Nanobody design against Immunity protein 22

A phenylalanine on a helix, with a glutamate beside it, marked one side of this site on Immunity protein 22 from Chryseobacterium. The rest spanned strands bearing isoleucines and a leucine, and a stretch rich in acidic residues. Every structure and outcome here was computed, and nothing was measured in a laboratory.

Target sequence, possibly one domain of the protein: MKAQSNETVIIHFNIIESIKANVSPEIISYWNDFERNTLLDNIFNTFYKYIPVVGDKLDLSFFYNGYRDIVKDFKTHSFLVTTRTLLLDNDSPELEDENYTNSINATWIIDLKPIYEKH

Starting nanobody: QVQLQESGGGLVQAGGSLRLSCAVSGSFSAILKLGWYRQAPGKQREFVASIIGYTRTNYRDSVKGRFTISRDNAKNTVYLQMNSLKPEDTAVYYCNARILFVPGGPRIEHYWGQGTQVTVSS

A model of the two together, with the target as the first chain:
């Protein structure tokens, strides 16, 4: 038997640039970074066990720290899931460790776009 | 270009400790998963440990409780603390990274280091 546990599902959030946002690349890079993504992955992957789908509107009002607040940076609390991509791959090129061989990694790339619904 | 550089290998007596490091450098969108594998002469490369984020760790059963994987994102570095080493831990240890690239459409690539020798004498 070669089956392995697949505790390797990752959700990676990618805030895409929006003309309406008029937000600098630095701000987009900050909110797409490892620390922010690790937090969001824990929330969705571990706590809620929910993978966002296209059309979901995420309220990210909770998403702030002592330096930055996503609502202030983007001037909205609402983010639309525009695209989701499932990437599958295998860690092991030499595949005969019966404990951990043939692991399939699953990574969901969730694209987010800020929503502005003011007149 | 992504490069992985291992360090910290060497010769140690049974019961001793070593700390391996792997630094990831280059241009990429995200490091999704980091891991350690090992290969003894005449054997297949085998999984040792992996980490996603800071806390989602997995270990080969034979190293649980003795080895600890950890990550320092500020330096893009993964560590393997190896305690209570045994002669059967003797191997070349390889760092592995699952790297995400987003521009041009999301894709994942795997990168390996050159390896670092760990030798545990009795």
């Amino acid at each position: 038997m070669k089956a392995q546990s697949n505790e390797t599902v990752i959700i990676h959030f990618n805030i895409i640039e929006s003309i309406k946002a008029n937000v600098s690349p630095e701000i987009i890079s900050y909110w797409n970074d490892f620390e922010r993504n690790t937090l969001l992955d824990n929330i969705f992957n571990t706590f809620y066990k929910y993978i966002p789908v296209v059309g979901d509107k995420l309220d990210l009002s909770f998403f702030y720290n002592g330096y930055r607040d996503i609502v202030k940076d983007f001037k909205t609390h609402s983010f639309l899931v525009t695209t989701r991509t499932l990437l599958l791959d295998n860690d092991s090129p030499e595949l005969e460790d019966e404990n951990y061989t043939n692991s399939i990694n699953a990574t969901w790339i969730i694209d987010l776009k800020p929503i502005y619904e003011k007149h | 270009q992504v490069q992985l550089q291992e360090s910290g290998g060497g010769l140690v007596q049974a019961g001793g400790s070593l700390r391996l490091s792997c630094a990831v450098s280059g241009s990429f969108s995200a490091i999704l998963k980091l891991g350690w594998y090992r290969q003894a002469p005449g054997k297949q490369r085998e999984f040792v440990a992996s980490i996603i984020g800071y806390t989602r760790t997995n270990y080969r059963d034979s190293v649980k409780g003795r080895f600890t994987i950890s990550r320092d994102n500020a330096k893009n570095t993964v560590y393997l603390q190896m305690n209570s080493l045994k002669p059967e831990d003797t191997a070349v240890y390889y760092c592995n990274a699952r790297i995400l690239f987003v521009p041009g459409g999301p894709r994942i690539e795997h990168y390996w280091g050159q390896g670092t020798q760990v030798t545990v004498s009795s």

Numbering runs sequentially along each chain, without an antibody scheme. Mutations always belong to the binder, and each design was built on the incumbent, the best design up to that point.

The first design made L32K in CDR1 and Y54D in CDR2. The leucine had packed on target I10 and T107, while the tyrosine had lain against target F34 and hydrogen-bonded to E35. Predicted affinity stood below the incumbent's. The lysine gained a hydrogen bond to target H12, but the aspartate lost E35. Charges beside a hydrophobic strand residue and an acidic helix may both have been unwelcome.

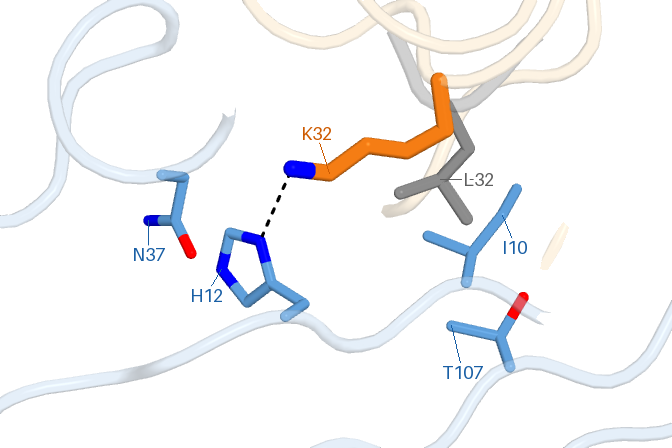
L32K beside target I10, H12 and T107, with the old side chain gray, the new one orange and target residues blue. Here and below, any dashes link polar atoms that lie close in one sampled model; the text follows the consensus of the predictions, so the two can differ.

Y54F, R56S and N58D all fell in CDR2. Binder Y54 had met target F34 and E35, R56 had bonded to the backbone of target E7 and V9 and salt-bridged D41, and N58 had no steady partner. The modelled interaction was far weaker than the incumbent's. Serine made no lasting contact and phenylalanine could not hydrogen-bond to E35, so the loop probably lost its polar anchors.

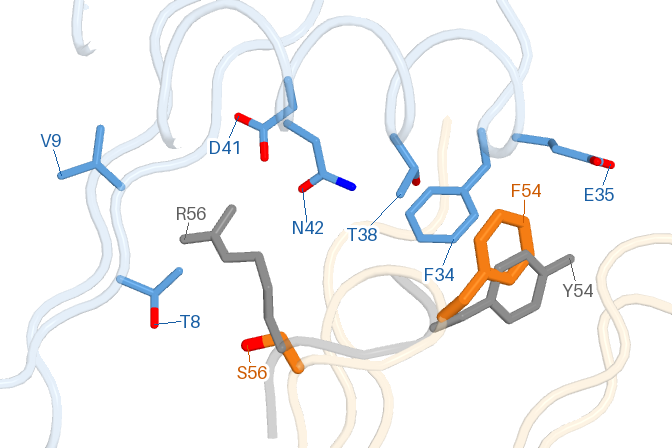
Y54F and R56S near target V9, F34, E35 and D41.

Y59R altered a CDR2 residue that had grazed target Y100, and L100F a CDR3 leucine packed on target H12 and I109. The variant lost predicted affinity. The arginine found no steady partner. The phenylalanine kept the leucine's partners, but binder P106 left target T85, perhaps because the larger ring displaced the loop.

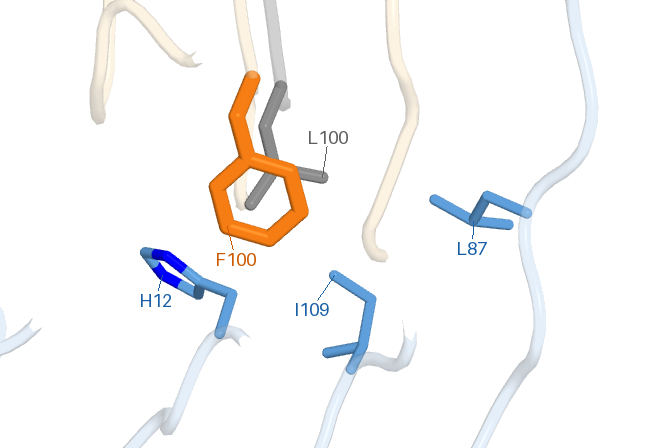
L100F with target H12, L87 and I109.

L32V and I52Y changed two residues that had packed on target I10, with the leucine also reaching T107. The binder was predicted to bind much more loosely. Valine lost T107, and the new tyrosine bonded to the backbone of target T8 and A106 while binder Y54 came away from target E35. The added bulk may have pushed CDR2 off the helix.

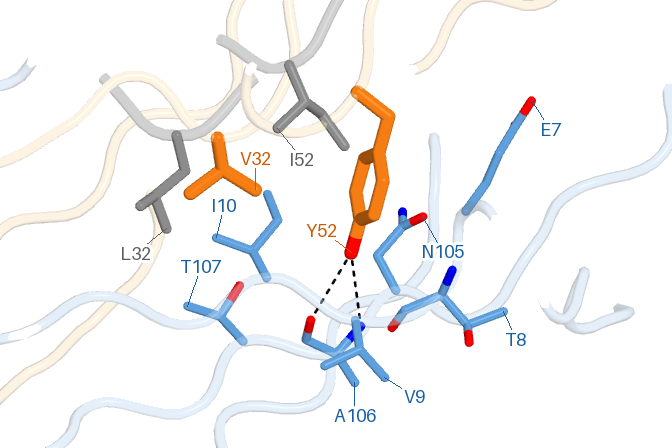
I52Y and L32V around target T8, I10, A106 and T107.

The next design combined A30G, Y54F and H110Y. The alanine had brushed target H12, the tyrosine had contacted F34 and E35, and the CDR3 histidine had hydrogen-bonded to D89. Binding was predicted to be poorer. Binder Y110 preserved the bond to target D89, and F54 still packed on the helix but lacked the hydroxyl for E35. That loss was a plausible cause, though binder R71 also left target F34.

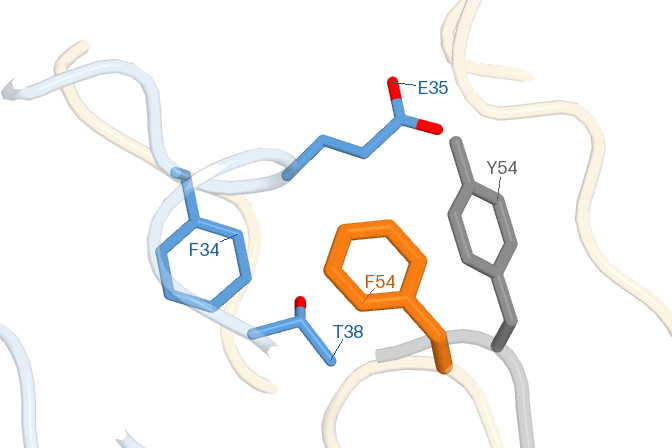
Y54F against target F34, E35 and T38.

Y54F was then paired with R56N and R107G. The old CDR2 residues had held target F34, E35, D41 and the nearby strand backbone, whereas binder R107 had only skimmed target L87. Computed affinity fell far below the incumbent's. The asparagine hardly reached target T8, and the bonds to E35 and D41 were gone. A short, neutral amide apparently could not replace arginine's reach and charge.

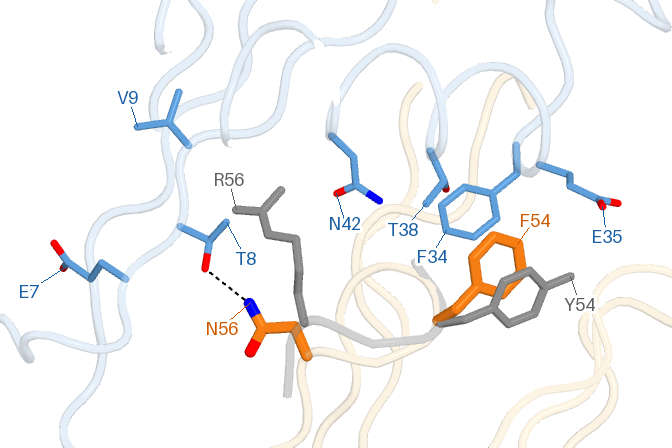
Y54F and R56N near target E7, T8, V9, F34 and E35.

A30Y, R56H and I108L replaced an alanine grazing target H12, the arginine bridging to D41, and a CDR3 isoleucine packed on L87. The predicted interaction was much weaker. No reliable pose emerged, so contacts could not explain the result, although losing the arginine fitted the earlier pattern.

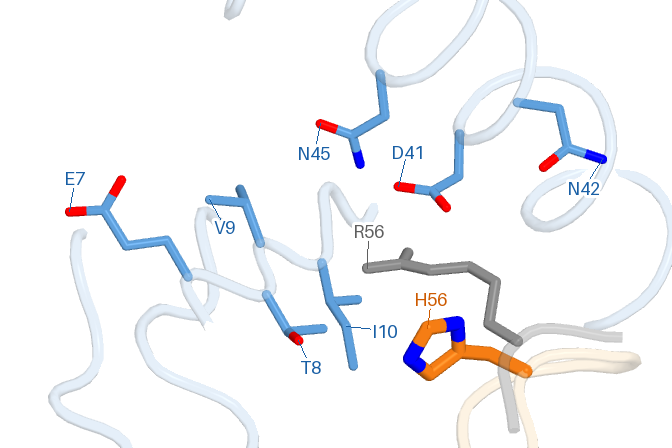
R56H with target E7, V9 and D41.

I31L, L100Y and P106T came together. The isoleucine had lightly touched target F34, the leucine had covered H12 and I109, and the proline had rested on T85 and I109. This variant lost a great deal of predicted affinity. The pose shifted, and the new tyrosine turned toward target L87 and D89. Neither CDR3 position still packed on target I109, which suggested that covering this hydrophobic residue mattered.

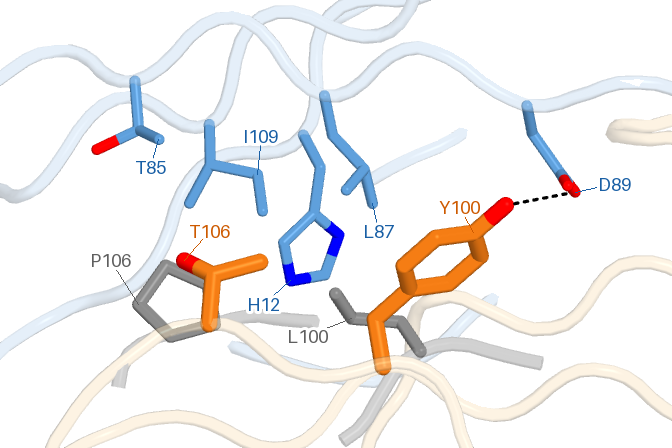
L100Y and P106T among target H12, T85, L87, D89 and I109.

I52F and G53N enlarged adjacent CDR2 residues, the first packed on target I10 and the second just touching F34 and T38. The binder was expected to bind more loosely. The phenylalanine added target T8 and the asparagine hydrogen-bonded to D41, yet binder Y54 stopped packing on target E35. As with I52Y, extra bulk seemed to disturb the neighboring tyrosine.

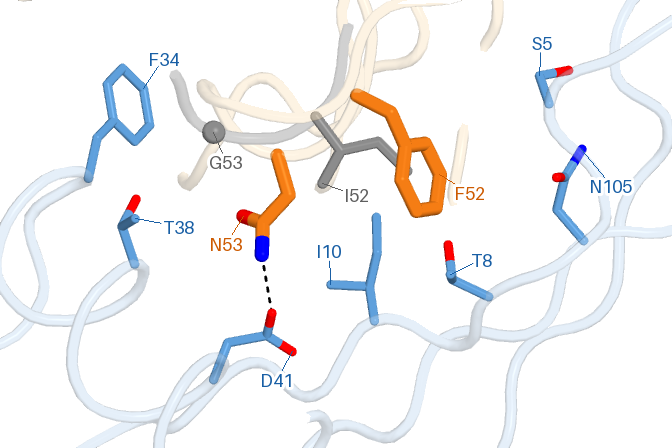
I52F and G53N beside target T8, I10, F34 and D41.

Y54H, R56Y and I108L changed the residues holding target F34 and E35, D41 and the strand backbone, and L87, respectively. Binding was expected to be far poorer. In a shifted pose, the histidine packed only on target T38 and the new tyrosine bonded to T46, while binder R98 lost target N105 and T107. Giving up the CDR2 anchors may have unsettled CDR3 as well.

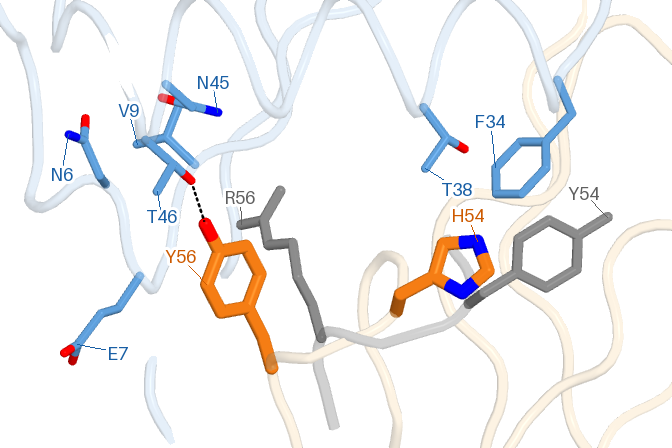
R56Y and Y54H near target F34, T38 and T46.

R98K and P106T both lay in CDR3. The arginine had salt-bridged target D89 and contacted N105 and T107, and the proline had packed on T85 and I109. Predicted affinity stood below the incumbent's. Lysine paired with both target D89 and D91 but gave up N105 and T107, while threonine moved to L87. The new charge pair apparently did not offset the lost contacts.

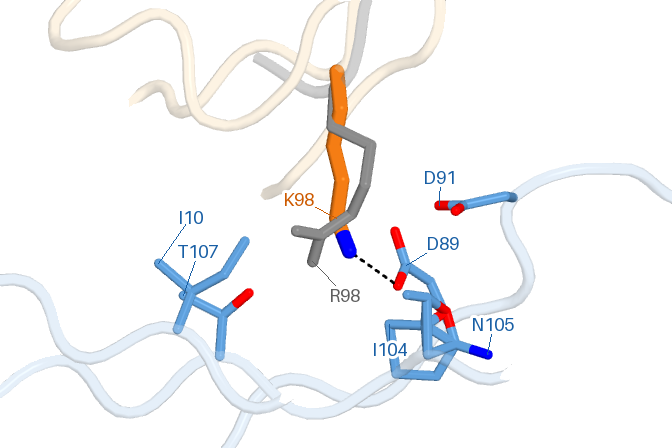
R98K with target D89, D91, N105 and T107.

L32Y, Y54F and H110D replaced the leucine on target I10 and T107, the tyrosine on F34 and E35, and the histidine bonded to D89. The modelled interaction was far weaker than the incumbent's. The pose was too uncertain to read, though an aspartate facing target D89 would be expected to repel it.

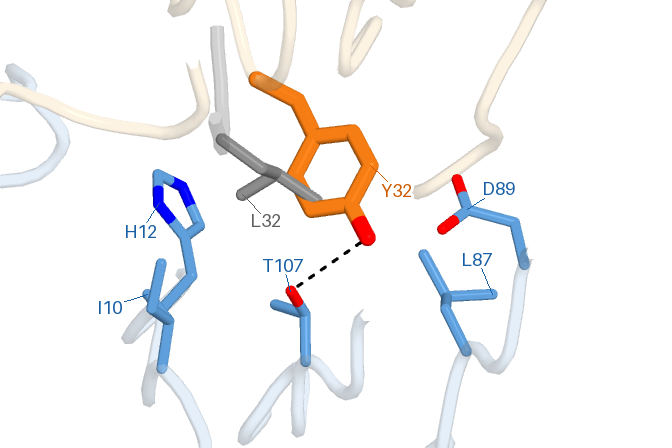
L32Y near target I10, H12 and T107.

R98K returned alongside V102L and P106Y. The arginine had engaged target D89, N105 and T107, the valine had grazed N14, and the proline had covered T85 and I109. The variant gained predicted affinity and became the incumbent, carrying all three mutations forward. Binder Y106 kept the proline's packing and added hydrogen bonds to target N14 and D111, while K98 bridged D89 and D91 and L102 remained peripheral. Since R98K had also appeared in a losing design, the tyrosine was the likeliest contributor, although it was not tested alone.

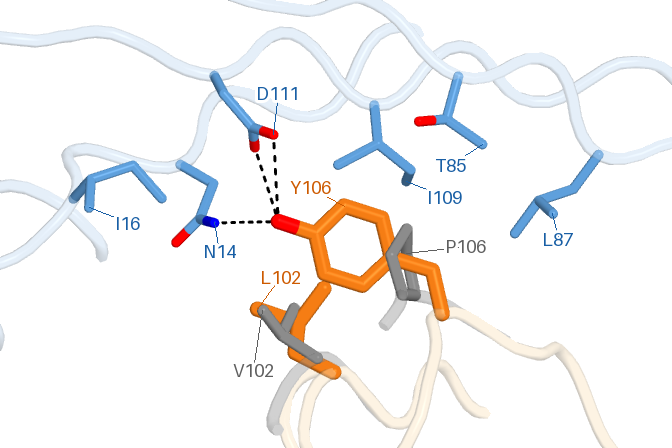
P106Y and V102L beside target N14, T85, I109 and D111.

R107T and I108T were made on that new incumbent. The arginine had skimmed target L87, and the isoleucine had packed on target L87, D89 and T107. The binder was predicted to bind tighter, and both mutations were kept in the next incumbent. Binder T108 packed only on target L87, and the pose shifted. Binder K33 traded target D91 for E94 and bonded to the S103 backbone, K98 also released D91, and L32 reached H12. The smaller side chains may have let the whole nanobody settle differently.

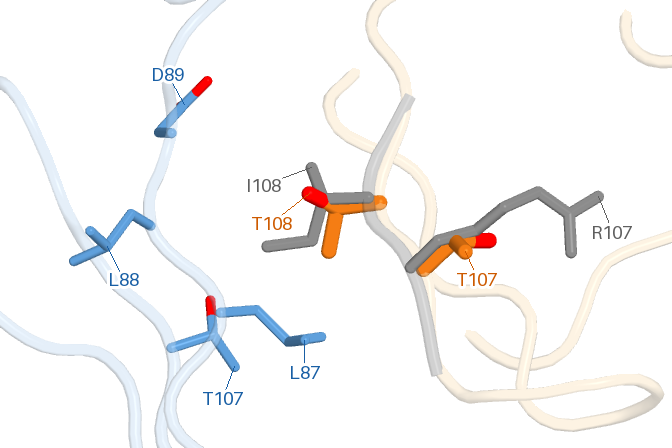
I108T and R107T near target L87, D89 and T107.

K98R and Y106P restored two starting residues. The lysine had held target D89, T107 and the N105 backbone, and the tyrosine had bonded to N14 and D111 while packing on T85, L87 and I109. Binding was predicted to be far poorer. Arginine kept D89 and added backbone bonds, but proline could not hydrogen-bond to N14 or D111, and binder Y54 lost target E35. This supported a role for Y106 without separating it from K98.

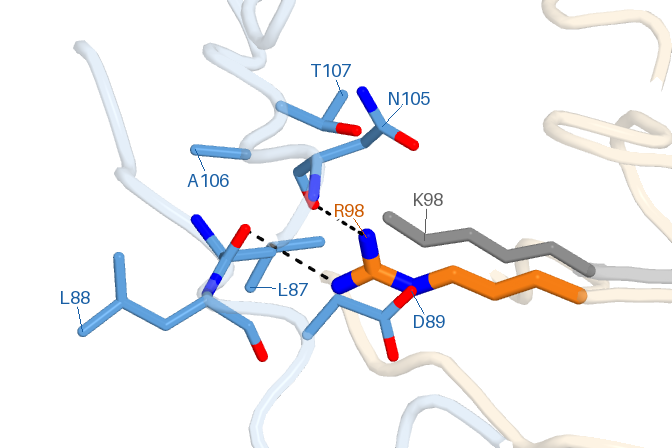
K98R with target L87, L88, D89 and N105.

N58S, N96L and L100F changed asparagines that had lightly touched target S5 and S103, and P93, respectively, plus the leucine on H12 and I109. Computed affinity dropped far below the incumbent's. With no dependable pose the cause stayed open, although L100F had already featured in a loss.

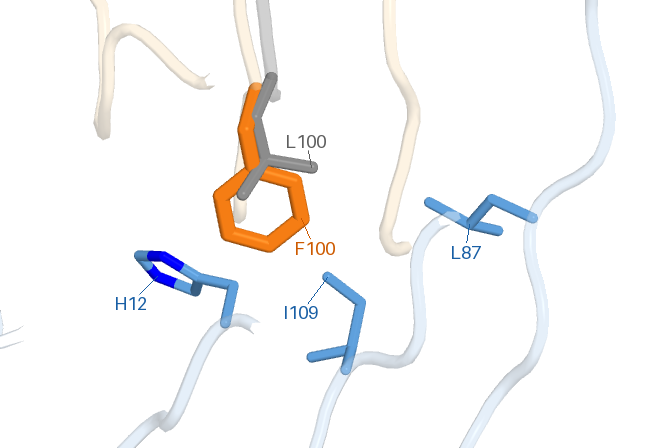
L100F beside target H12, L87 and I109.

L102V, Y106P and T108I reverted a leucine grazing target N14 and I109, the tyrosine bonded to N14 and D111, and a threonine on L87. The predicted interaction was much weaker. The tyrosine's bonds vanished and the pose shifted, with binder K33 returning from target E94 to D91. Binder K98 and T107 were still present, so they were evidently insufficient by themselves.

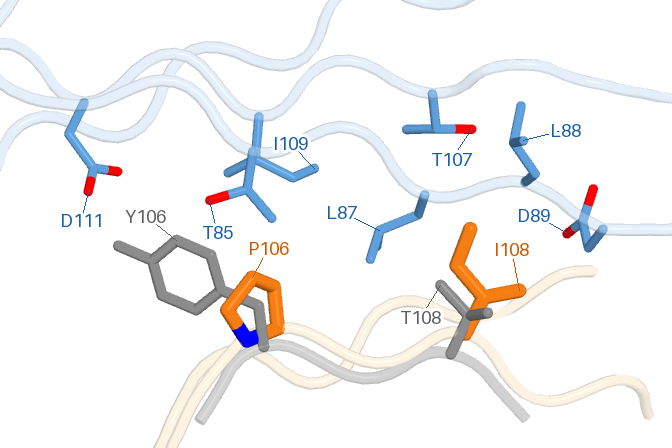
Y106P and T108I among target T85, L87, I109 and D111.

The best design overall came from the R107T and I108T step and also carried R98K, V102L and P106Y. Its interface was modelled with confidence, and its predicted binding was far better than the starting nanobody's.

Final sequence: QVQLQESGGGLVQAGGSLRLSCAVSGSFSAILKLGWYRQAPGKQREFVASIIGYTRTNYRDSVKGRFTISRDNAKNTVYLQMNSLKPEDTAVYYCNAKILFLPGGYTTEHYWGQGTQVTVSS

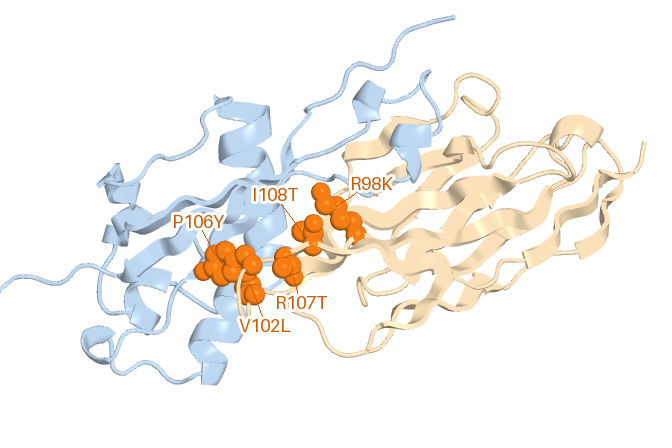
The final complex, with the target pale blue, the binder pale orange and side chains differing from the start as orange spheres.

The predictions favored a binder that covered the target's hydrophobic strand residues and made polar bonds around them. In CDR3, that meant tyrosine at 106 to lie over target T85 and I109 and reach N14 and D111, leucine at 100 for H12 and I109, and a small threonine at 108 beside L87. Lysine at binder 98 and histidine at 110 suited target D89. Elsewhere, binder Y54 offered a ring to target F34 and a hydroxyl to E35, R56 supplied a long positive side chain for D41 and the strand backbone, and L32 and I52 covered I10. Binder K33 and R60 paired with target E94 and D97, though neither was varied.

The predictions disfavored replacing binder Y54 or R56, placing aromatic rings at 32, 52 or 100, putting an acid opposite target E35 or D89, and using threonine or proline at binder position 106. Every mutation came with others, so these preferences remained inferences from combinations.